# Recognizing ribosomal protein bL21 with a helical minibinder

The target was bL21, a protein of the large ribosomal subunit, from Planctomycetota.

Target sequence: MYAIIVDGGRQYRVEPGMELDLDYREIQSGENITLAKVLCVGGEEGLTLGTPTVEGTVVTASVLGPKQGEKIYVQKFRRRKHSKKRTGHRPLYTRVRIESIGAA

Starting sequence of the 87-residue minibinder: SLIERRERRLLRAAGRFARAAGDRESREMHEKIRESLRELKSRRAKLEQAESLVDIFMVFLRQYPPKFARYIRRVLRALRRLIRAAQ

This is the structural model for those sequences.
């Protein structure tokens, strides 16, 4: 059994027990979140497509904690001096475990 | 109408993929998309549903080898742009 969800403009295929990195949010480790934008539920019994969402179905996840992603670079060119400046940062995510797919 | 043309293109893409892949899941996705597009809806509801179906199909295709799905993904990205522009 899996669901296709949308969160923060990104789409995810999720199954219970799966871990994934979502857009950062200020929610404490151990707390649950509800991911309500479910586009599709699939599995051995077949597909259910939303119209545009599958009403009455949500994905429940527990927060594992914040997570920094891999470092990315922003490159700038200085017009006057032909210098290059690279700045790096690590994007922040919220790591979660998918607990259930089911009725709200 | 223009949205109906986009719907037909989406349905044809799903059918083409199902024939190439030959598996039960791709055939079921094609049939479910067809069923969803058959419903009587307002133009706004049609656009919202079409965008959702494209998103679903794009994610669904991830379970197949990337090279195998490459052409269909390109078609779907183009459709998504057109559907969003119509809203």
């Amino acid at each position: 059994m899996y669901a296709i969800i949308v969160d923060g403009g990104r789409q995810y295929r999720v199954e219970p027990g799966m871990e994934l990195d979502l857009d950062y949010r200020e929610i404490q480790s151990g707390e649950n979140i509800t991911l309500a934008k479910v586009l599709c539920v699939g599995g051995e019994e077949g597909l259910t497509l939303g119209t545009p969402t599958v009403e009455g179905t949500v994905v429940t996840a527990s927060v594992l904690g914040p997570k920094q992603g891999e470092k990315i670079y922003v490159q700038k060119f200085r017009r006057r001096k032909h210098s290059k400046k690279r700045t790096g940062h690590r994007p922040l995510y919220t790591r979660v475990r998918i607990e259930s797919i089911g009725a709200a | 109408s223009l949205i109906e043309r986009r719907e037909r293109r989406l349905l044809r893409a799903a059918g083409r993929f199902a024939r190439a892949a030959g598996d039960r899941e791709s055939r079921e996705m094609h049939e479910k998309i067809r069923e969803s597009l058959r419903e009587l809806k307002s133009r706004r509801a049609k656009l919202e549903q079409a965008e959702s179906l494209v998103d679903i199909f794009m994610v669904f295709l991830r379970q197949y080898p990337p090279k195998f799905a490459r052409y269909i993904r390109r078609v779907l990205r183009a459709l998504r742009r057109l559907i969003r522009a119509a809203q």

The site combined strand residues of the target (Y2, I4, V6, Q11, Y12, R13, L39 and C40) with loop residues between G43 and P52. Binder helix 2 initially lay against the loop, while helix 3 reached from the loop across the strands.

Nothing here was measured: the structures were computed, and every effect on binding is a judgment drawn from how a predictive model rated the interface. Each step altered the current lead, the best design to that point, and was compared with it. All swaps were in the binder.

## 1. I56M, V59P and R62K

These helix 3 swaps were predicted to destabilize the complex severely, and the starting design remained the current lead. I56 had rested against target L39, C40 and L49, and V59 against target I4, Q11 and R13, while R62 hydrogen-bonded to the target's Q11 backbone. The variant could not be placed reliably. Proline disrupts helices, making V59P a plausible cause, though it was not tested alone.

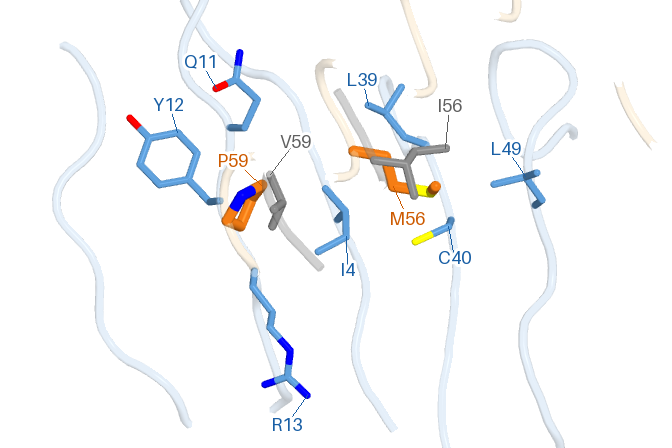
I56M and V59P near target I4, Q11, R13, L39, C40 and L49, with old side chains gray, new ones orange and target residues blue. Throughout, dashed lines are the polar contacts of just the one model drawn; some don't hold up in repeat predictions, and the text doesn't count them.

## 2. E39A and L53I

Predicted affinity rose with E39A in helix 2 and L53I in helix 3, and both were carried forward. Position 39 had no persistent target contact in either form, and isoleucine gave up the faint contact of L53 with target L49. Elsewhere, binder Q49 settled against target T51. These small changes did not clearly explain the gain.

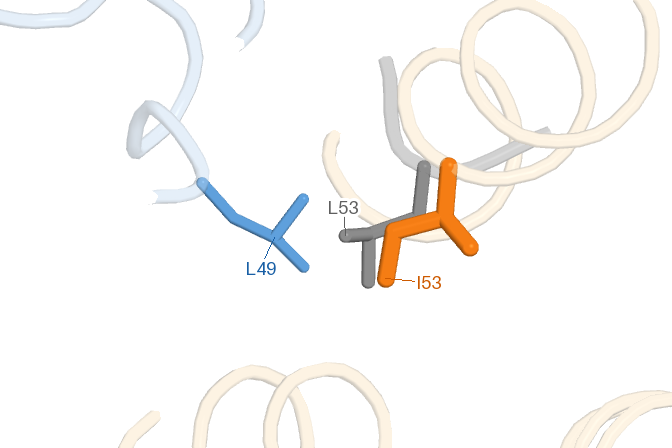
L53I beside target L49.

## 3. K32G and S36A

With these helix 2 swaps, predicted affinity fell sharply, and both were discarded. K32 had lain against target L47 and L49, whereas S36 only grazed target T51. No dependable binding mode emerged for the variant. Glycine removes the lysine's hydrocarbon stem, a suitable partner for leucines, and also loosens helices, so K32G was the likelier cause.

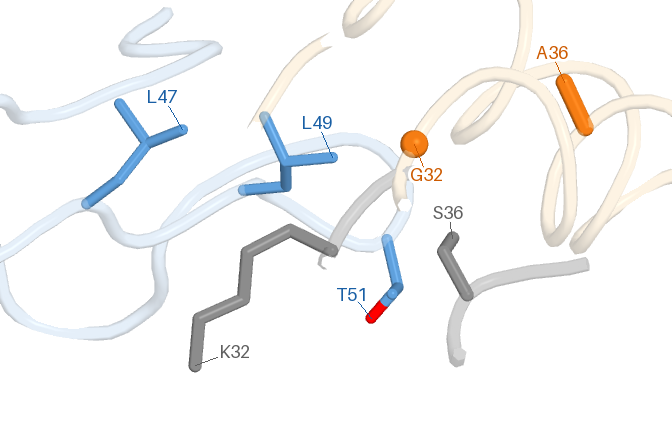
K32G and S36A, overlaid on the earlier design's pose, near target L47, L49 and T51.

## 4. E4R, Q63E and R70P

This combination brought a large increase in predicted affinity and became the current lead. In helix 3, Q63 had only brushed target Y2 and R13, but E63 rested against R13, putting an acid beside a base. Position 4 in helix 1 and position 70 in helix 4 had no steady target contact before or after. Binder R24 gained a hydrogen bond to the target's E44 backbone, and binder I56 reached target I4. Charge pairing may have helped, but no single swap could be credited.

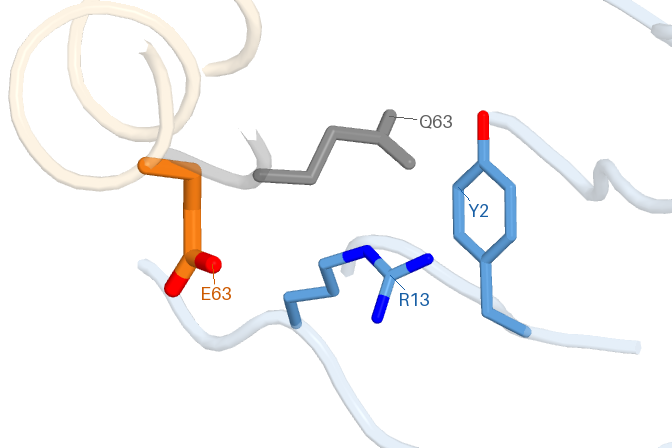
Q63E beside target Y2 and R13.

## 5. D55K, I56V and R62Y

These helix 3 swaps were predicted to be tolerated, but without a gain they were not kept. D55 had contacted target V6, Q11 and L39 and hydrogen-bonded to Q11. Lysine retained only the nonbonded contacts with Q11 and L39, and sat near the like charge of target K37. The smaller V56 held target L39 and C40 but lost I4, while Y62 gave up the arginine's bond to the target's Q11 backbone. Neither hydrogen bond appeared essential.

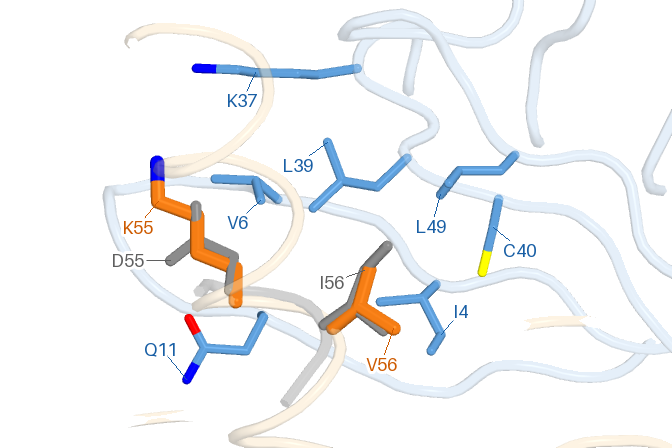
D55K and I56V near target I4, V6, Q11, K37, L39 and C40.

## 6. R24K, Q49F and D55L

Predicted affinity held steady, as did the current lead. In helix 2, K24 preserved the arginine's bond to the target's E44 backbone and added one to that of G43. In helix 3, F49 traded a bond to the target's G50 backbone for contact with target L49, remaining against T51. L55 touched target Q11 and L39 without hydrogen bonding, and binder S52 lost its bond to the target's P52 backbone. New nonpolar contacts, including binder I53 against target L49, may have offset the polar losses.

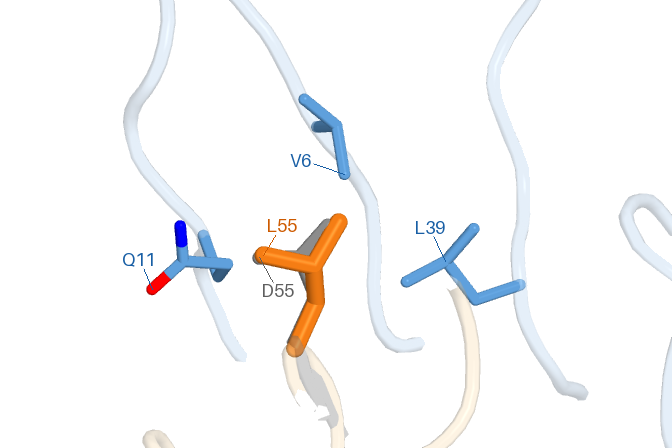
D55L near target V6, Q11 and L39.

## 7. S36R and M58E

The pair was predicted to be neutral and was not adopted. The longer R36 lay against target T51, which serine had only skimmed, while position 58 in helix 3 stayed marginal to target Q11. Binder S52 gained contact with target L39 but lost its backbone hydrogen bond, and binder M29 and Q49 slipped off target L49 and T51, respectively. Contacts seemed redistributed rather than improved.

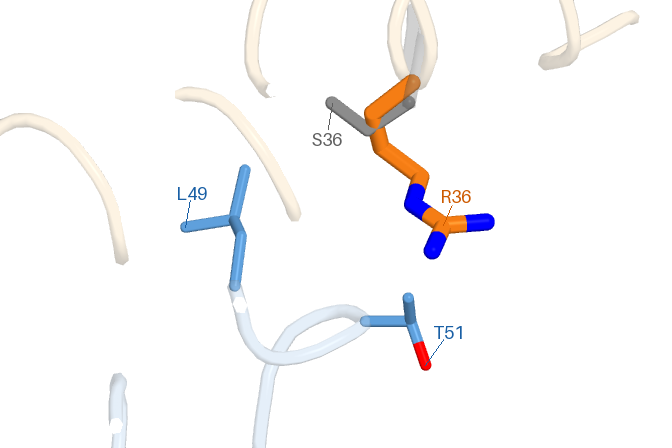
S36R near target L49 and T51.

## 8. E28R, Q49S and D55Y

These swaps left predicted affinity essentially unchanged and were set aside. In helix 2, E28 had hydrogen-bonded to the target's L47 backbone. Arginine stayed against L47 but bonded to the target's G43 and E44 backbone, while binder R24 lost its own bond there. The short S49 scarcely reached the loop, and Y55 covered target V6, Q11 and L39 without the aspartate's hydrogen bond. The loop apparently accepted alternative donors.

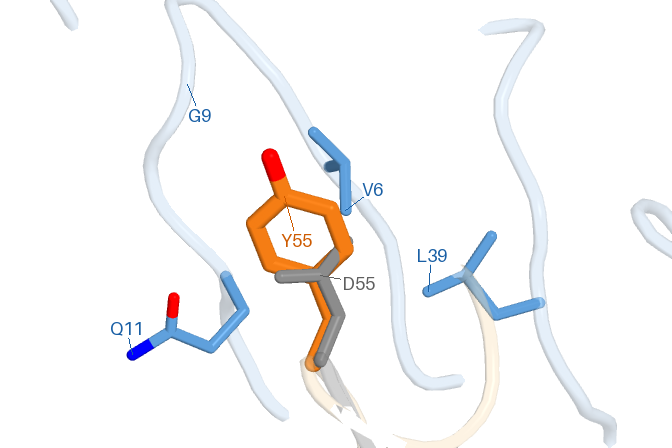
D55Y near target V6, G9, Q11 and L39.

## 9. D55L and E63Y

No appreciable change in affinity was predicted, so the current lead stood. L55 kept only target L39 from the aspartate's partners. Y63 lay against target R13, as glutamate had, and also hydrogen-bonded to it. A negative charge at position 63 therefore seemed unnecessary when another polar side chain could engage the arginine.

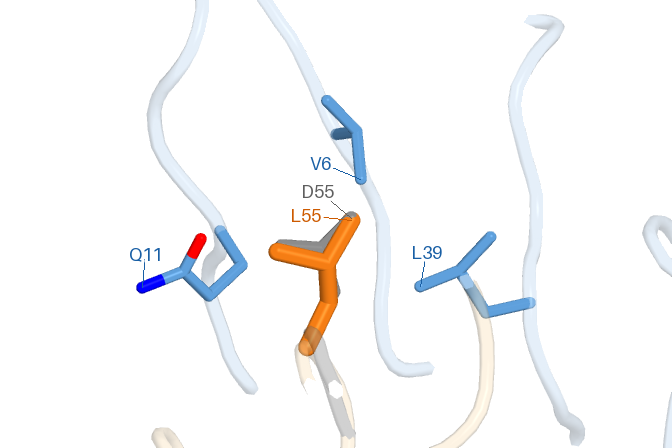
D55L beside target V6, Q11 and L39.

## 10. E28V and S52L

Together these swaps were predicted to be damaging, and they were dropped. V28 still touched target L47 but could not bond to its backbone. In helix 3, leucine replaced the serine's bond to the target's P52 backbone with broader contact across target L39, L49, G50 and P52, while binder M29 lost target L49. Both hydrogen bonds had been lost separately in earlier steps without evident cost, so crowding by L52 was a possible, unisolated cause.

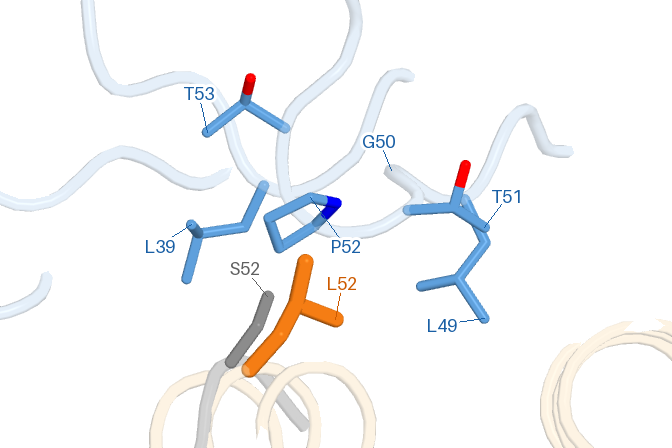
S52L among target L39, L49, G50, T51 and P52.

## 11. F60S and E63D

Predicted affinity neither rose nor fell appreciably with these helix 3 swaps, and neither was retained. F60 had only brushed target I4, so serine gave up little. The shorter D63 hardly reached target R13, but E25 of binder helix 2 formed a salt bridge with that arginine, perhaps compensating.

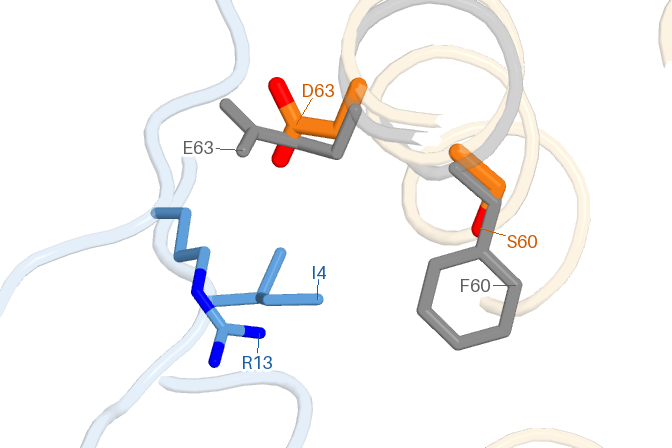
E63D and F60S near target I4 and R13.

## 12. E28I, V59D and R62N

Predicted affinity decreased steeply, and the current lead stayed in place. The variant had no trustworthy docked arrangement. E28 and R62 had bonded to the target backbone, but both had been replaced before without a predicted penalty. Suspicion therefore fell on V59D, which put a charge where valine had met target I4 and Q11. Stripping water from a carboxylate beside a nonpolar side chain is costly.

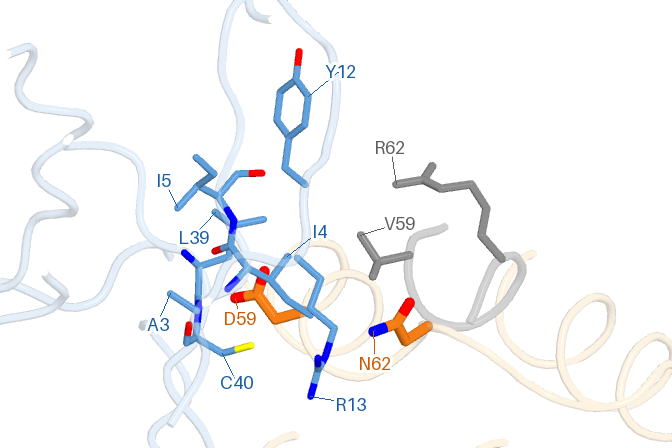
V59D and R62N, overlaid on the earlier design's pose, near target I4, Y12, R13, L39 and C40.

## 13. E25D and E48D

Shortening these acids was predicted to be tolerated, with no advantage to carry forward. Like glutamate, D25 lay against target Y2 and hydrogen-bonded to it, so either length seemed adequate. In helix 3, D48 made firmer contact with target P52 than E48 had.

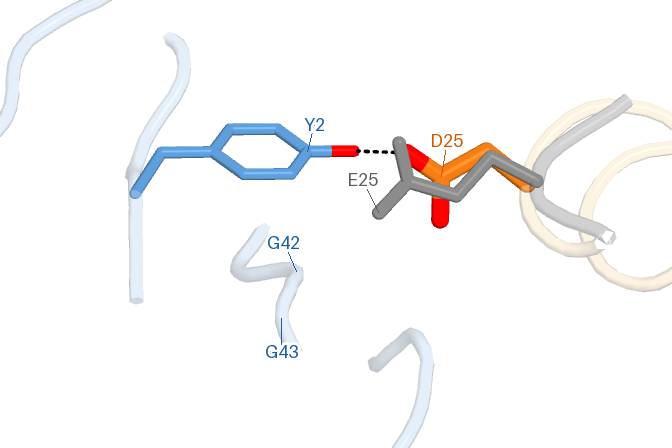
E25D near target Y2, G42 and G43.

## 14. R24Y, E48F and M58H

The complex was predicted to be about as stable as before, and the swaps were not kept. Y24 abandoned target E44 and its backbone bond to lie against target G46. F48 rested on target P52, a reasonable partner for an aromatic ring, while H58 remained as peripheral to target Q11 as methionine. Binder E25 lost its close fit against target Y2, and binder E28 its backbone bond. The ring contacts may have balanced these losses.

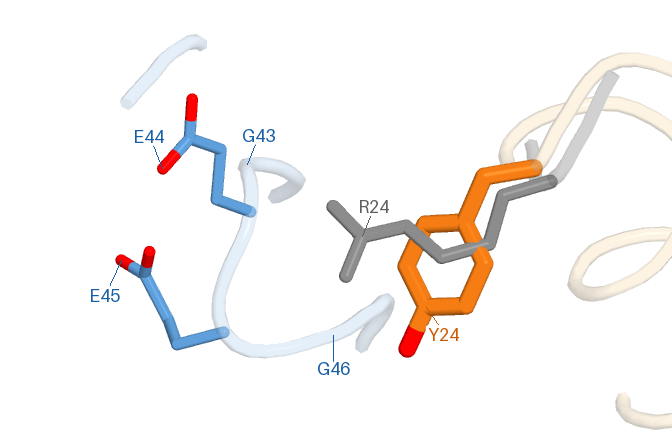
R24Y beside target G43, E44, E45 and G46.

## 15. R24F and I56E

This pair was predicted to destabilize the complex greatly and was discarded. R24 had bonded to the target's E44 backbone, and I56 had nestled against target I4, L39 and C40. The variant's position on the target was left uncertain. Since tyrosine had been accepted at position 24, the likelier problem was a glutamate facing that hydrophobic patch.

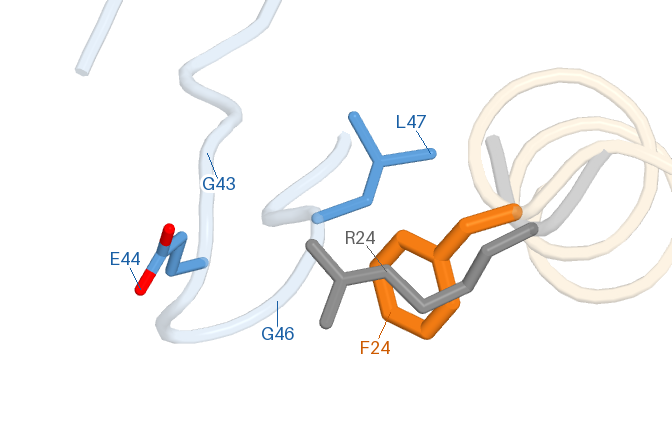
R24F, overlaid on the earlier design's pose, near target G43, E44, G46 and L47.

## 16. R24F, E28A and I56V

Predicted affinity stayed level, leaving the current lead unchanged. F24 lay against target G46 and A28 against target L47, both without their predecessors' backbone bonds. V56 retained only target L39 but kept the position nonpolar. The tolerance of R24F here strengthened the inference that I56E had caused the preceding decline.

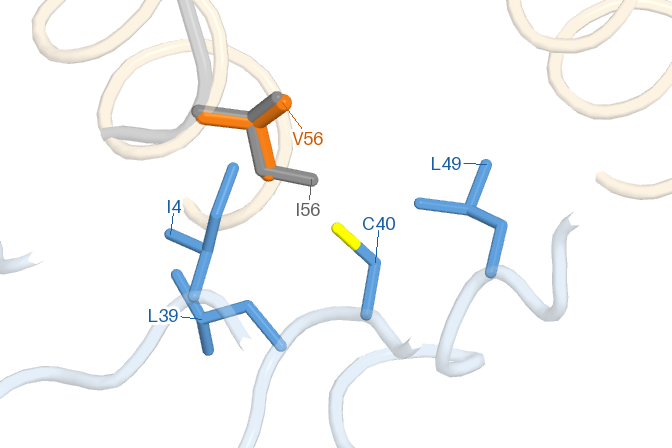
I56V near target I4, L39, C40 and L49.

## 17. E51R and D55R

These helix 3 charge reversals made little difference to predicted affinity and were not adopted. Position 51 had no lasting target contact in either form. R55 preserved the aspartate's contacts with target V6, Q11 and L39, including the Q11 hydrogen bond, and also bonded to the target's G9 backbone. Position 55 seemed largely indifferent to charge.

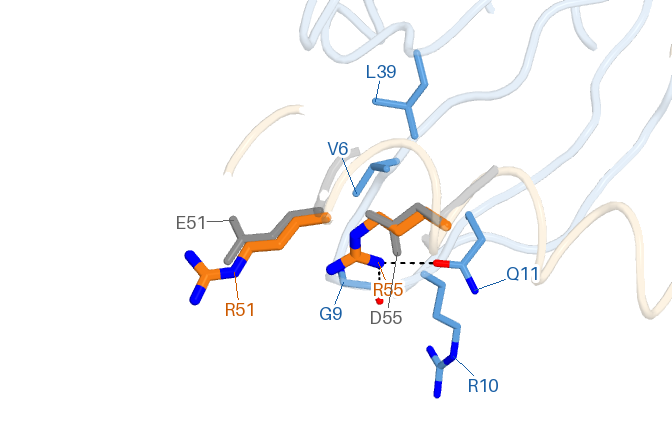
D55R and E51R near target V6, G9, R10, Q11 and L39.

## What the target asked of a binder

The best design came from step 4 and carried E4R, E39A, L53I, Q63E and R70P. Its modelled interface was confident, and its predicted affinity far exceeded that of the starting design.

Final sequence: SLIRRRERRLLRAAGRFARAAGDRESREMHEKIRESLRALKSRRAKLEQAESIVDIFMVFLREYPPKFAPYIRRVLRALRRLIRAAQ

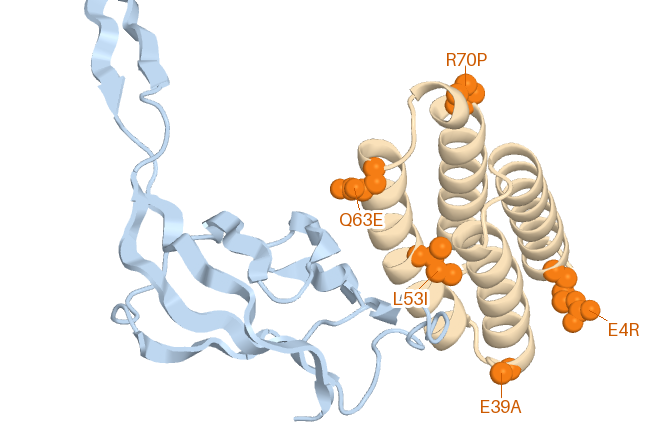
The final complex, with the target pale blue, the binder pale orange and side chains that differ from the start as orange spheres.

The predictions favored a nonpolar center on helix 3: isoleucine or valine at binder position 56, facing the target's I4, L39 and C40 patch, and valine at 59, against target I4 and Q11. On helix 2, they favored keeping M29 and the long stem of K32 over target L47 and L49. A small residue such as serine appeared to suit position 52 beside target P52.

The surrounding positions were more permissive. Glutamate or tyrosine at binder position 63 engaged target R13, and either acid at 25 engaged target Y2. Position 55 accepted acidic, basic, aliphatic and aromatic side chains. The hydrogen bonds from binder positions 24, 28, 49 and 62 to the target backbone each appeared replaceable, and extra contacts at the margins brought no clear predicted gain.

The predictions argued against acids at binder positions 56 and 59, proline at 59, glycine at 32 and, more tentatively, bulk at 52. Each of these warnings was inferred from swaps made in combination.